# Side-chain requirements of a minibinder against a Rachicladosporium SnoaL-like protein

The starting design is a helical minibinder of 63 residues that rests its N-terminal loop and first two helices against the C-terminal region of its target, a SnoaL-like domain-containing protein from Rachicladosporium. Every structure and binding outcome here is a computational prediction, not a measured result.

Target sequence: MPTAQAFVHDGNWDGETDGNQAMKFMGNYTRNYVDNRDFMKADAKIFDKWHTKDFVFQKSDGTRTSGADDTTKALQEVYAIFSGGHKHRPTSLACWEEKDGSITMFGHAKVYVGFEGHDKTITDDDGDKWNAVMEGGFRFWYVKDGSGVDGIKIKETRIYADPMPAIGYALKNGILSPKDLGLA

Starting binder sequence: MFSFDEKLEILLRAIIYFLEEGDRESAKKVFRELVEFAKDNPEELKYAMRRYSDELEDFLKEV

Predicted complex (target, then binder):
Amino acid sequence: MPTAQAFVHDGNWDGETDGNQAMKFMGNYTRNYVDNRDFMKADAKIFDKWHTKDFVFQKSDGTRTSGADDTTKALQEVYAIFSGGHKHRPTSLACWEEKDGSITMFGHAKVYVGFEGHDKTITDDDGDKWNAVMEGGFRFWYVKDGSGVDGIKIKETRIYADPMPAIGYALKNGILSPKDLGLA
Amino acid sequence: MFSFDEKLEILLRAIIYFLEEGDRESAKKVFRELVEFAKDNPEELKYAMRRYSDELEDFLKEV
């Protein structure tokens, strides 16, 4: 049950989001863990900086992992095909504190992806170039934890994204074949 | 790992995605790949395509 009104924000991370604990955390997490591909290091110390030990990750297809090893592997598998990198850009966000002190966040984002060796025709709001862009919803749950970045950690993430723009691009350009579906 | 039927579904969804984007040439390319992928399973392909008959109606007149 919420104890206060939601913090609501439209657009990218900015000075407004820096004034909210969970929004500031997620901006840093997005830049320094997800988009920087820190999960590729497979380092439990890096994982524990951001996540609870029992962290749960749910992918768009409903599959779930728990804990550092399984979740790191899942993240590596999801992003492996994007040889040209990826960038998450929020478009609409809300978060609120629950009676038990935990924080719930909900929102939408664009996910830009790249494939090395292919002409990039999509430009993001920073001027960076990409091969495809997906859109999706996400939900995050946080707990207060003095050892965490900004005094909190993520305990669960759920992603609701349509992968067809990326899968379609990969099929169109010969990056994936029908027999390779489900490996990326 | 996707099953054969799941791969058919993904390929059909990709065709529809391209049609909605107005990229009929990519839709045709993926359709050719779908037919080749399923060439030894024509009844399974027929069954899968029936589920999307409304979405594919005009497209199938071209191919």

In the binder's N-terminal loop, F2 lies against target L181 and G182. Along helix 1, K7, I10 and L11 gather around target L181, with L11 also reaching L171 and P178. Binder R13 forms a salt bridge with target D162, Y17 covers target M164 and P165, and F18 meets target G168 and K172. That lysine is also approached by binder D23, S26 and K29, while E33 and F37 of helix 2 rest on target P178.

Each step makes one or more substitutions in the template, meaning the best design so far, and is judged against it.

## The surroundings of target K172

The first step, F18S/F37Y, is disfavored by the calculation, and the template stays. The variant has no reliable pose, so its contacts are unknown. Serine removes the ring that lies over target G168 and K172, and tyrosine adds a hydroxyl to the ring beside target P178. Either could disturb nonpolar packing, but their effects cannot be separated.

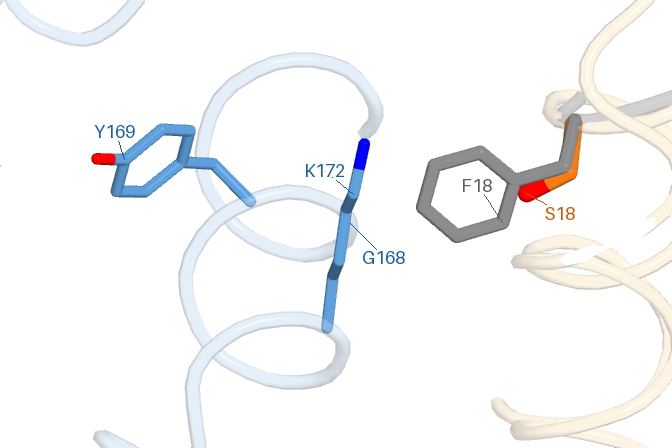
Binder F18S, laid onto the earlier design's pose near target G168, Y169 and K172, with the old side chain in gray, the new one in orange and target residues in blue. Only one of the repeated predictions is pictured each time, with dashes for its possible hydrogen bonds; only those that persist from model to model count as bonds in the text.

For F18Y/S26I the predicted effect is negative, and the pair is dropped. In the template, both binder residues touch target K172, whereas the variant cannot be placed with confidence. Both substitutions add bulk near that lysine, so crowding is a possible cause, though neither can be blamed individually.

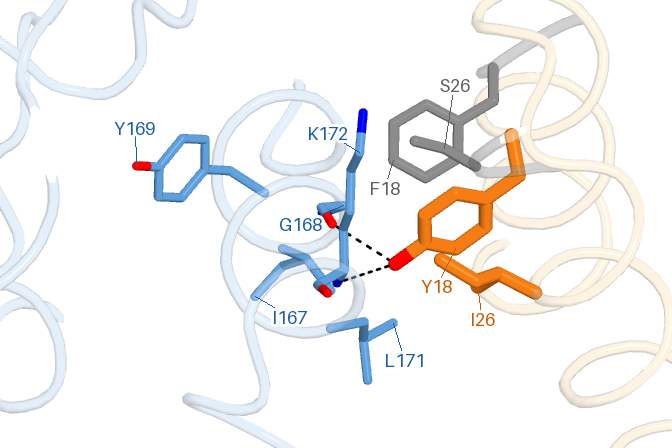
Binder F18Y/S26I, with target I167, G168, Y169, L171 and K172.

## The nonpolar patch and the target's C-terminus

K7I, in helix 1, is predicted to be helpful and enters the template. The lysine hydrogen-bonds to the backbone of target K179 and leans on L181; isoleucine gives up that bond and sits against both P178 and L181. A compact hydrophobic side chain probably suits this proline and leucine better than a long, charged one. Nearby, binder M1 gains contact with target A184, and binder F2 forms a backbone hydrogen bond with L181. In exchange, F2 leaves target G182 and binder L11 leaves L181.

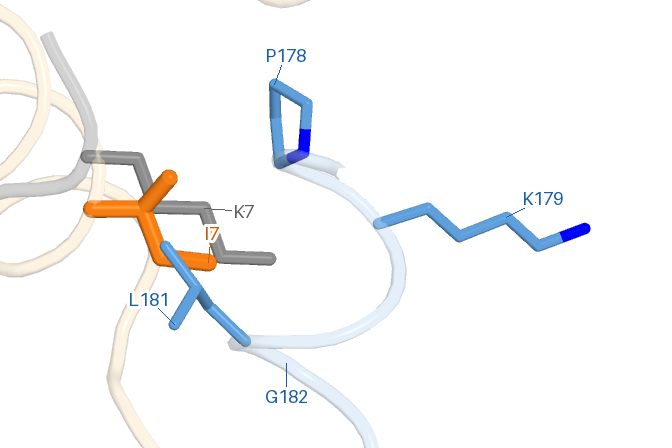
Binder K7I, with target P178, K179, L181 and G182.

The next step, M1V/I10V, is predicted to be harmful and is not kept. Binder M1 stretches across target G182, L183 and A184, but valine reaches only A184. At position 10, the smaller side chain still meets target L181. Reduced packing at either site might account for the result.

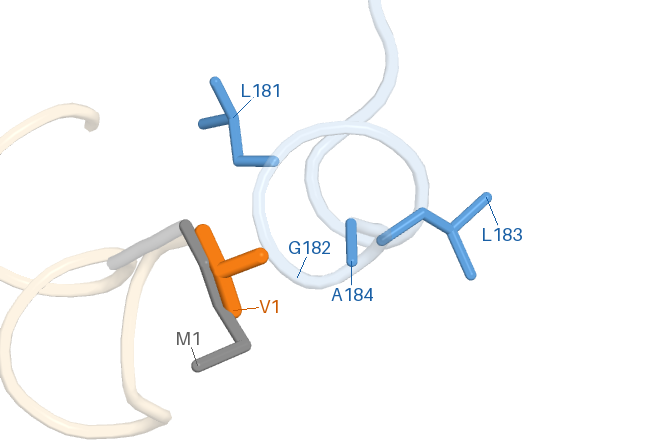
Binder M1V, with target L181, G182, L183 and A184.

In helix 2, E33M is favored by the calculation and is carried forward. Glutamate touches only target P178, while methionine spans P178 and L171. The likely benefit is that a flexible nonpolar chain covers more of a hydrophobic surface that offers a carboxylate no charged partner.

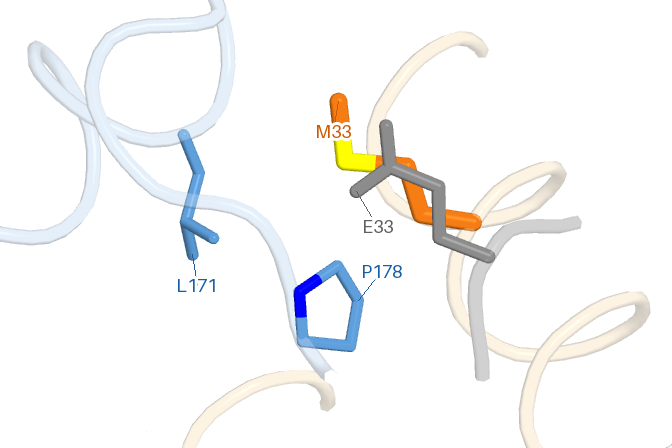
Binder E33M, with target L171 and P178.

M1S/E44Q has a positive predicted effect, and both substitutions join the template. Binder M1, which by now touches only target L183, gives way to a serine that lies against G182 and A184 and forms a backbone hydrogen bond with A184. Position 44, in helix 3, has no lasting contact with the target before or after. The visible change is thus at the N-terminus, but removing a charge from helix 3 may also contribute.

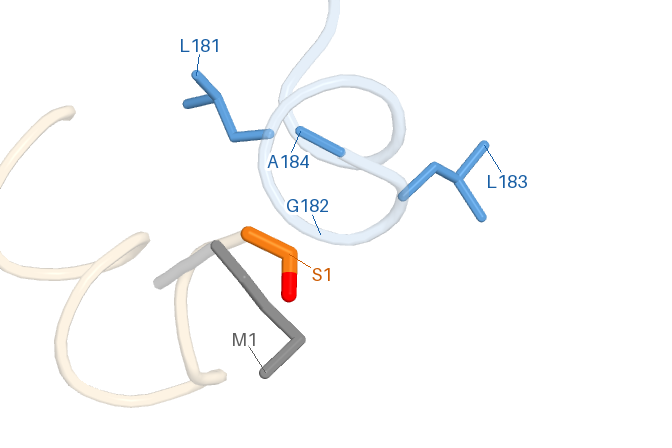
Binder M1S, with target L181, G182, L183 and A184.

## Outlying positions and the contact at target G168

F31Y/R51K is predicted to be neutral, leaving the template as it is. Neither position 31 in helix 2 nor position 51 in helix 3 engages the target steadily with either side chain. The backbone hydrogen bond between binder S1 and target A184 disappears at no evident cost.

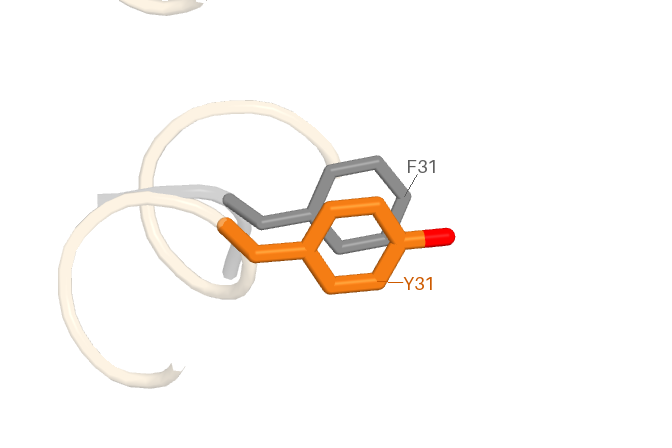
Binder F31Y, with no target residue near enough to be drawn.

Taken alone, R51K makes no appreciable difference to the prediction and is not adopted. The residue remains off the interface, and the bond from binder S1 to target A184 is again lost. This suggests that the bond is dispensable, and that F31Y was not masking a substantial effect in the preceding step.

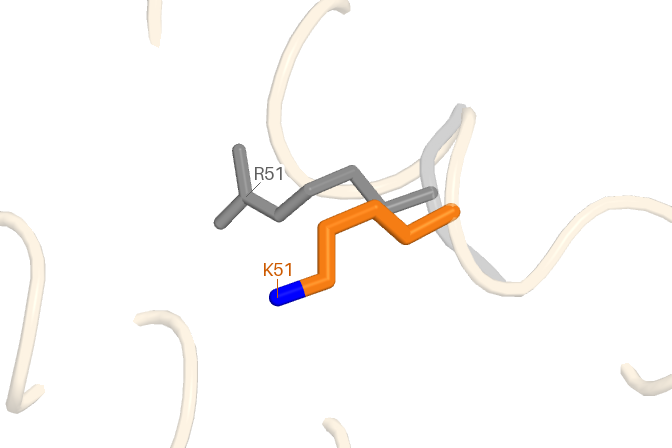
Binder R51K, with no target residue within drawing range.

Back in helix 1, F18L is predicted to be harmless, though the template retains phenylalanine. Where the ring rests on target G168 and K172, leucine only grazes them, and binder I10 picks up a contact with target I167. An aromatic ring therefore seems unnecessary at position 18, perhaps because the new contact compensates.

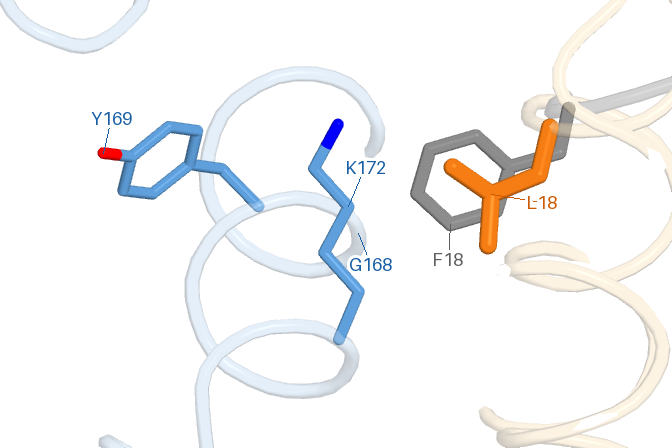
Binder F18L, with target G168, Y169 and K172.

The calculation is indifferent to L34M, which is left out. Although it directly follows binder M33, position 34 makes no persistent contact with the target as leucine or methionine. Exchanging similarly sized hydrophobic residues here presumably leaves the binding surface intact.

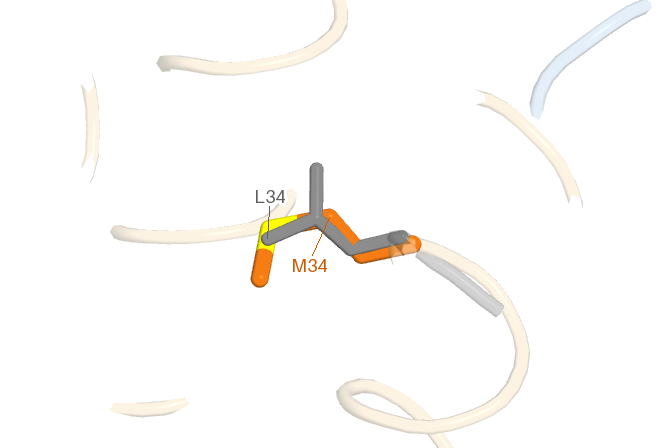
Binder L34M, with no target residue close enough to appear.

## Helix 1 against target P178 and L181

I7V is predicted to be harmless but brings no gain, so isoleucine stays. Valine keeps the contacts with target P178 and L181 despite being a carbon smaller. Both residues branch at the β-carbon, and this shared shape may be what the site accommodates.

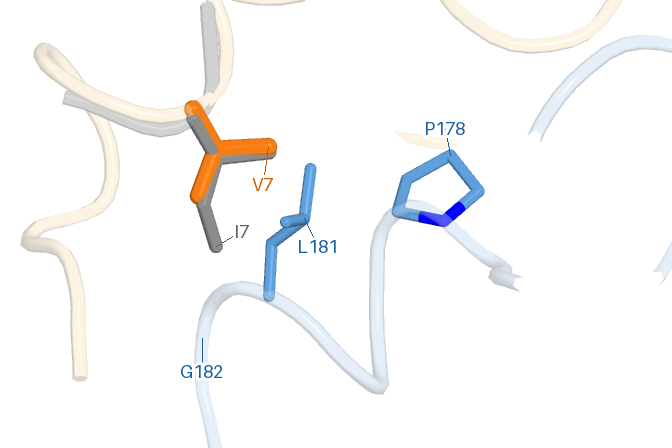
Binder I7V, with target P178, L181 and G182.

At the same position, I7M is strongly disfavored by the calculation and is discarded. Methionine still touches target P178 and L181, but binder I10 loses L181 and binder S1 loses its backbone bond to target A184. These changes alone hardly explain so large an effect. Since isoleucine outperforms both lysine and methionine, and valine matches it, a reasonable inference is that a short, branched shape matters here beyond hydrophobicity alone.

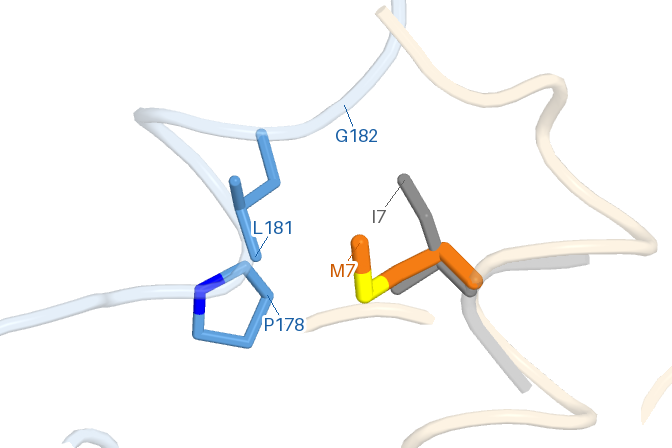
Binder I7M, with target P178, L181 and G182.

## Contacts flanking target K172 and L181

With K29G, the predicted effect is negligible and the template is unchanged. The binder's lysine lies along target K172 and hydrogen-bonds to its backbone, whereas glycine keeps no stable contact. The interaction apparently adds little overall, possibly because it immobilizes a flexible side chain near another positive charge.

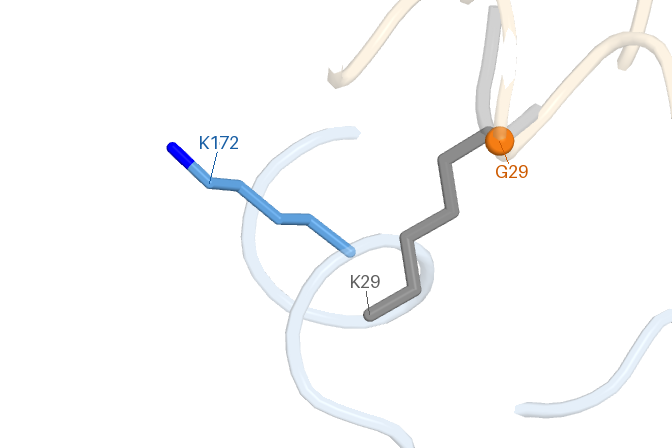
Binder K29G, with target K172.

F2L/F18L is neither favored nor disfavored by the calculation, and is not retained. Leucine at position 2 stays against target L181 but lacks the backbone hydrogen bond seen with phenylalanine. Binder L18 again only brushes target G168 and K172, and binder I10 loses touch with L181. Aliphatic side chains thus appear adequate at both substituted positions.

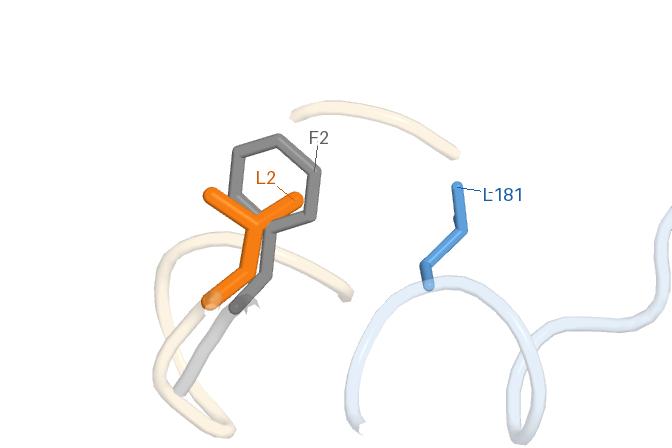
Binder F2L, with target L181.

For S26V, in helix 2, the predicted effect is strongly negative, and serine remains. Both side chains touch target K172, so the contacts do not explain the difference. Valine may crowd the lysine, deprive it of a polar neighbor, or destabilize the helix through β-branching. Each reading also fits the earlier disfavored pair containing S26I.

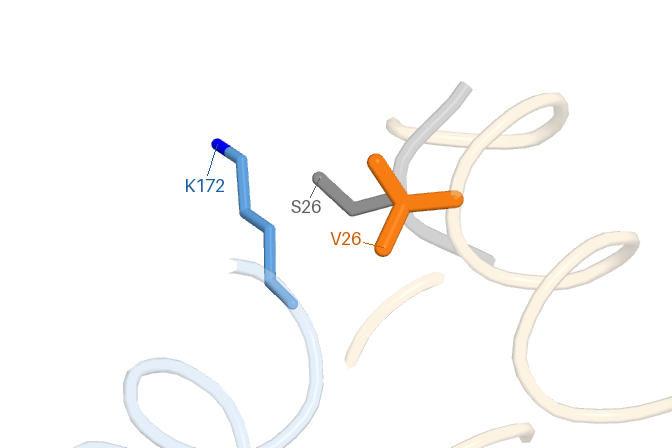
Binder S26V, with target K172.

## The interface as a whole

The best design carries M1S/K7I/E33M/E44Q and is favored by the calculation over the starting design by a wide margin, with a confidently predicted interface.

Final binder sequence: SFSFDEILEILLRAIIYFLEEGDRESAKKVFRMLVEFAKDNPEQLKYAMRRYSDELEDFLKEV

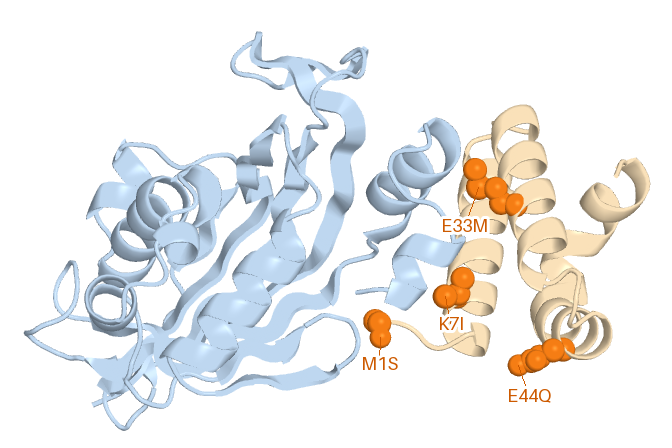
The whole final complex, with the target in pale blue, the binder in pale orange and side chains that differ from the start as orange spheres.

The predictions favor a binder that covers target L171, P178 and L181 with nonpolar side chains of suitable shape. The clearest preferences are isoleucine or valine at binder position 7 and methionine at 33, supported in the model by I10, L11 and F37. Positions 2 and 18 accept phenylalanine or leucine, and serine at 1 is favored together with glutamine at 44. Near target K172, the calculation prefers a small, polar serine at 26, while binder K29 is dispensable. The salt bridge from binder D23 to K172 and the packing of binder R13 and Y17 on target M164 persist, although no step tests them.

The substitutions most clearly to avoid are methionine at 7 and valine at 26, while F18S/F37Y, F18Y/S26I and M1V/I10V are disfavored as pairs. Conservative changes at positions 31, 34 and 51, away from the interface, offer no predicted gain.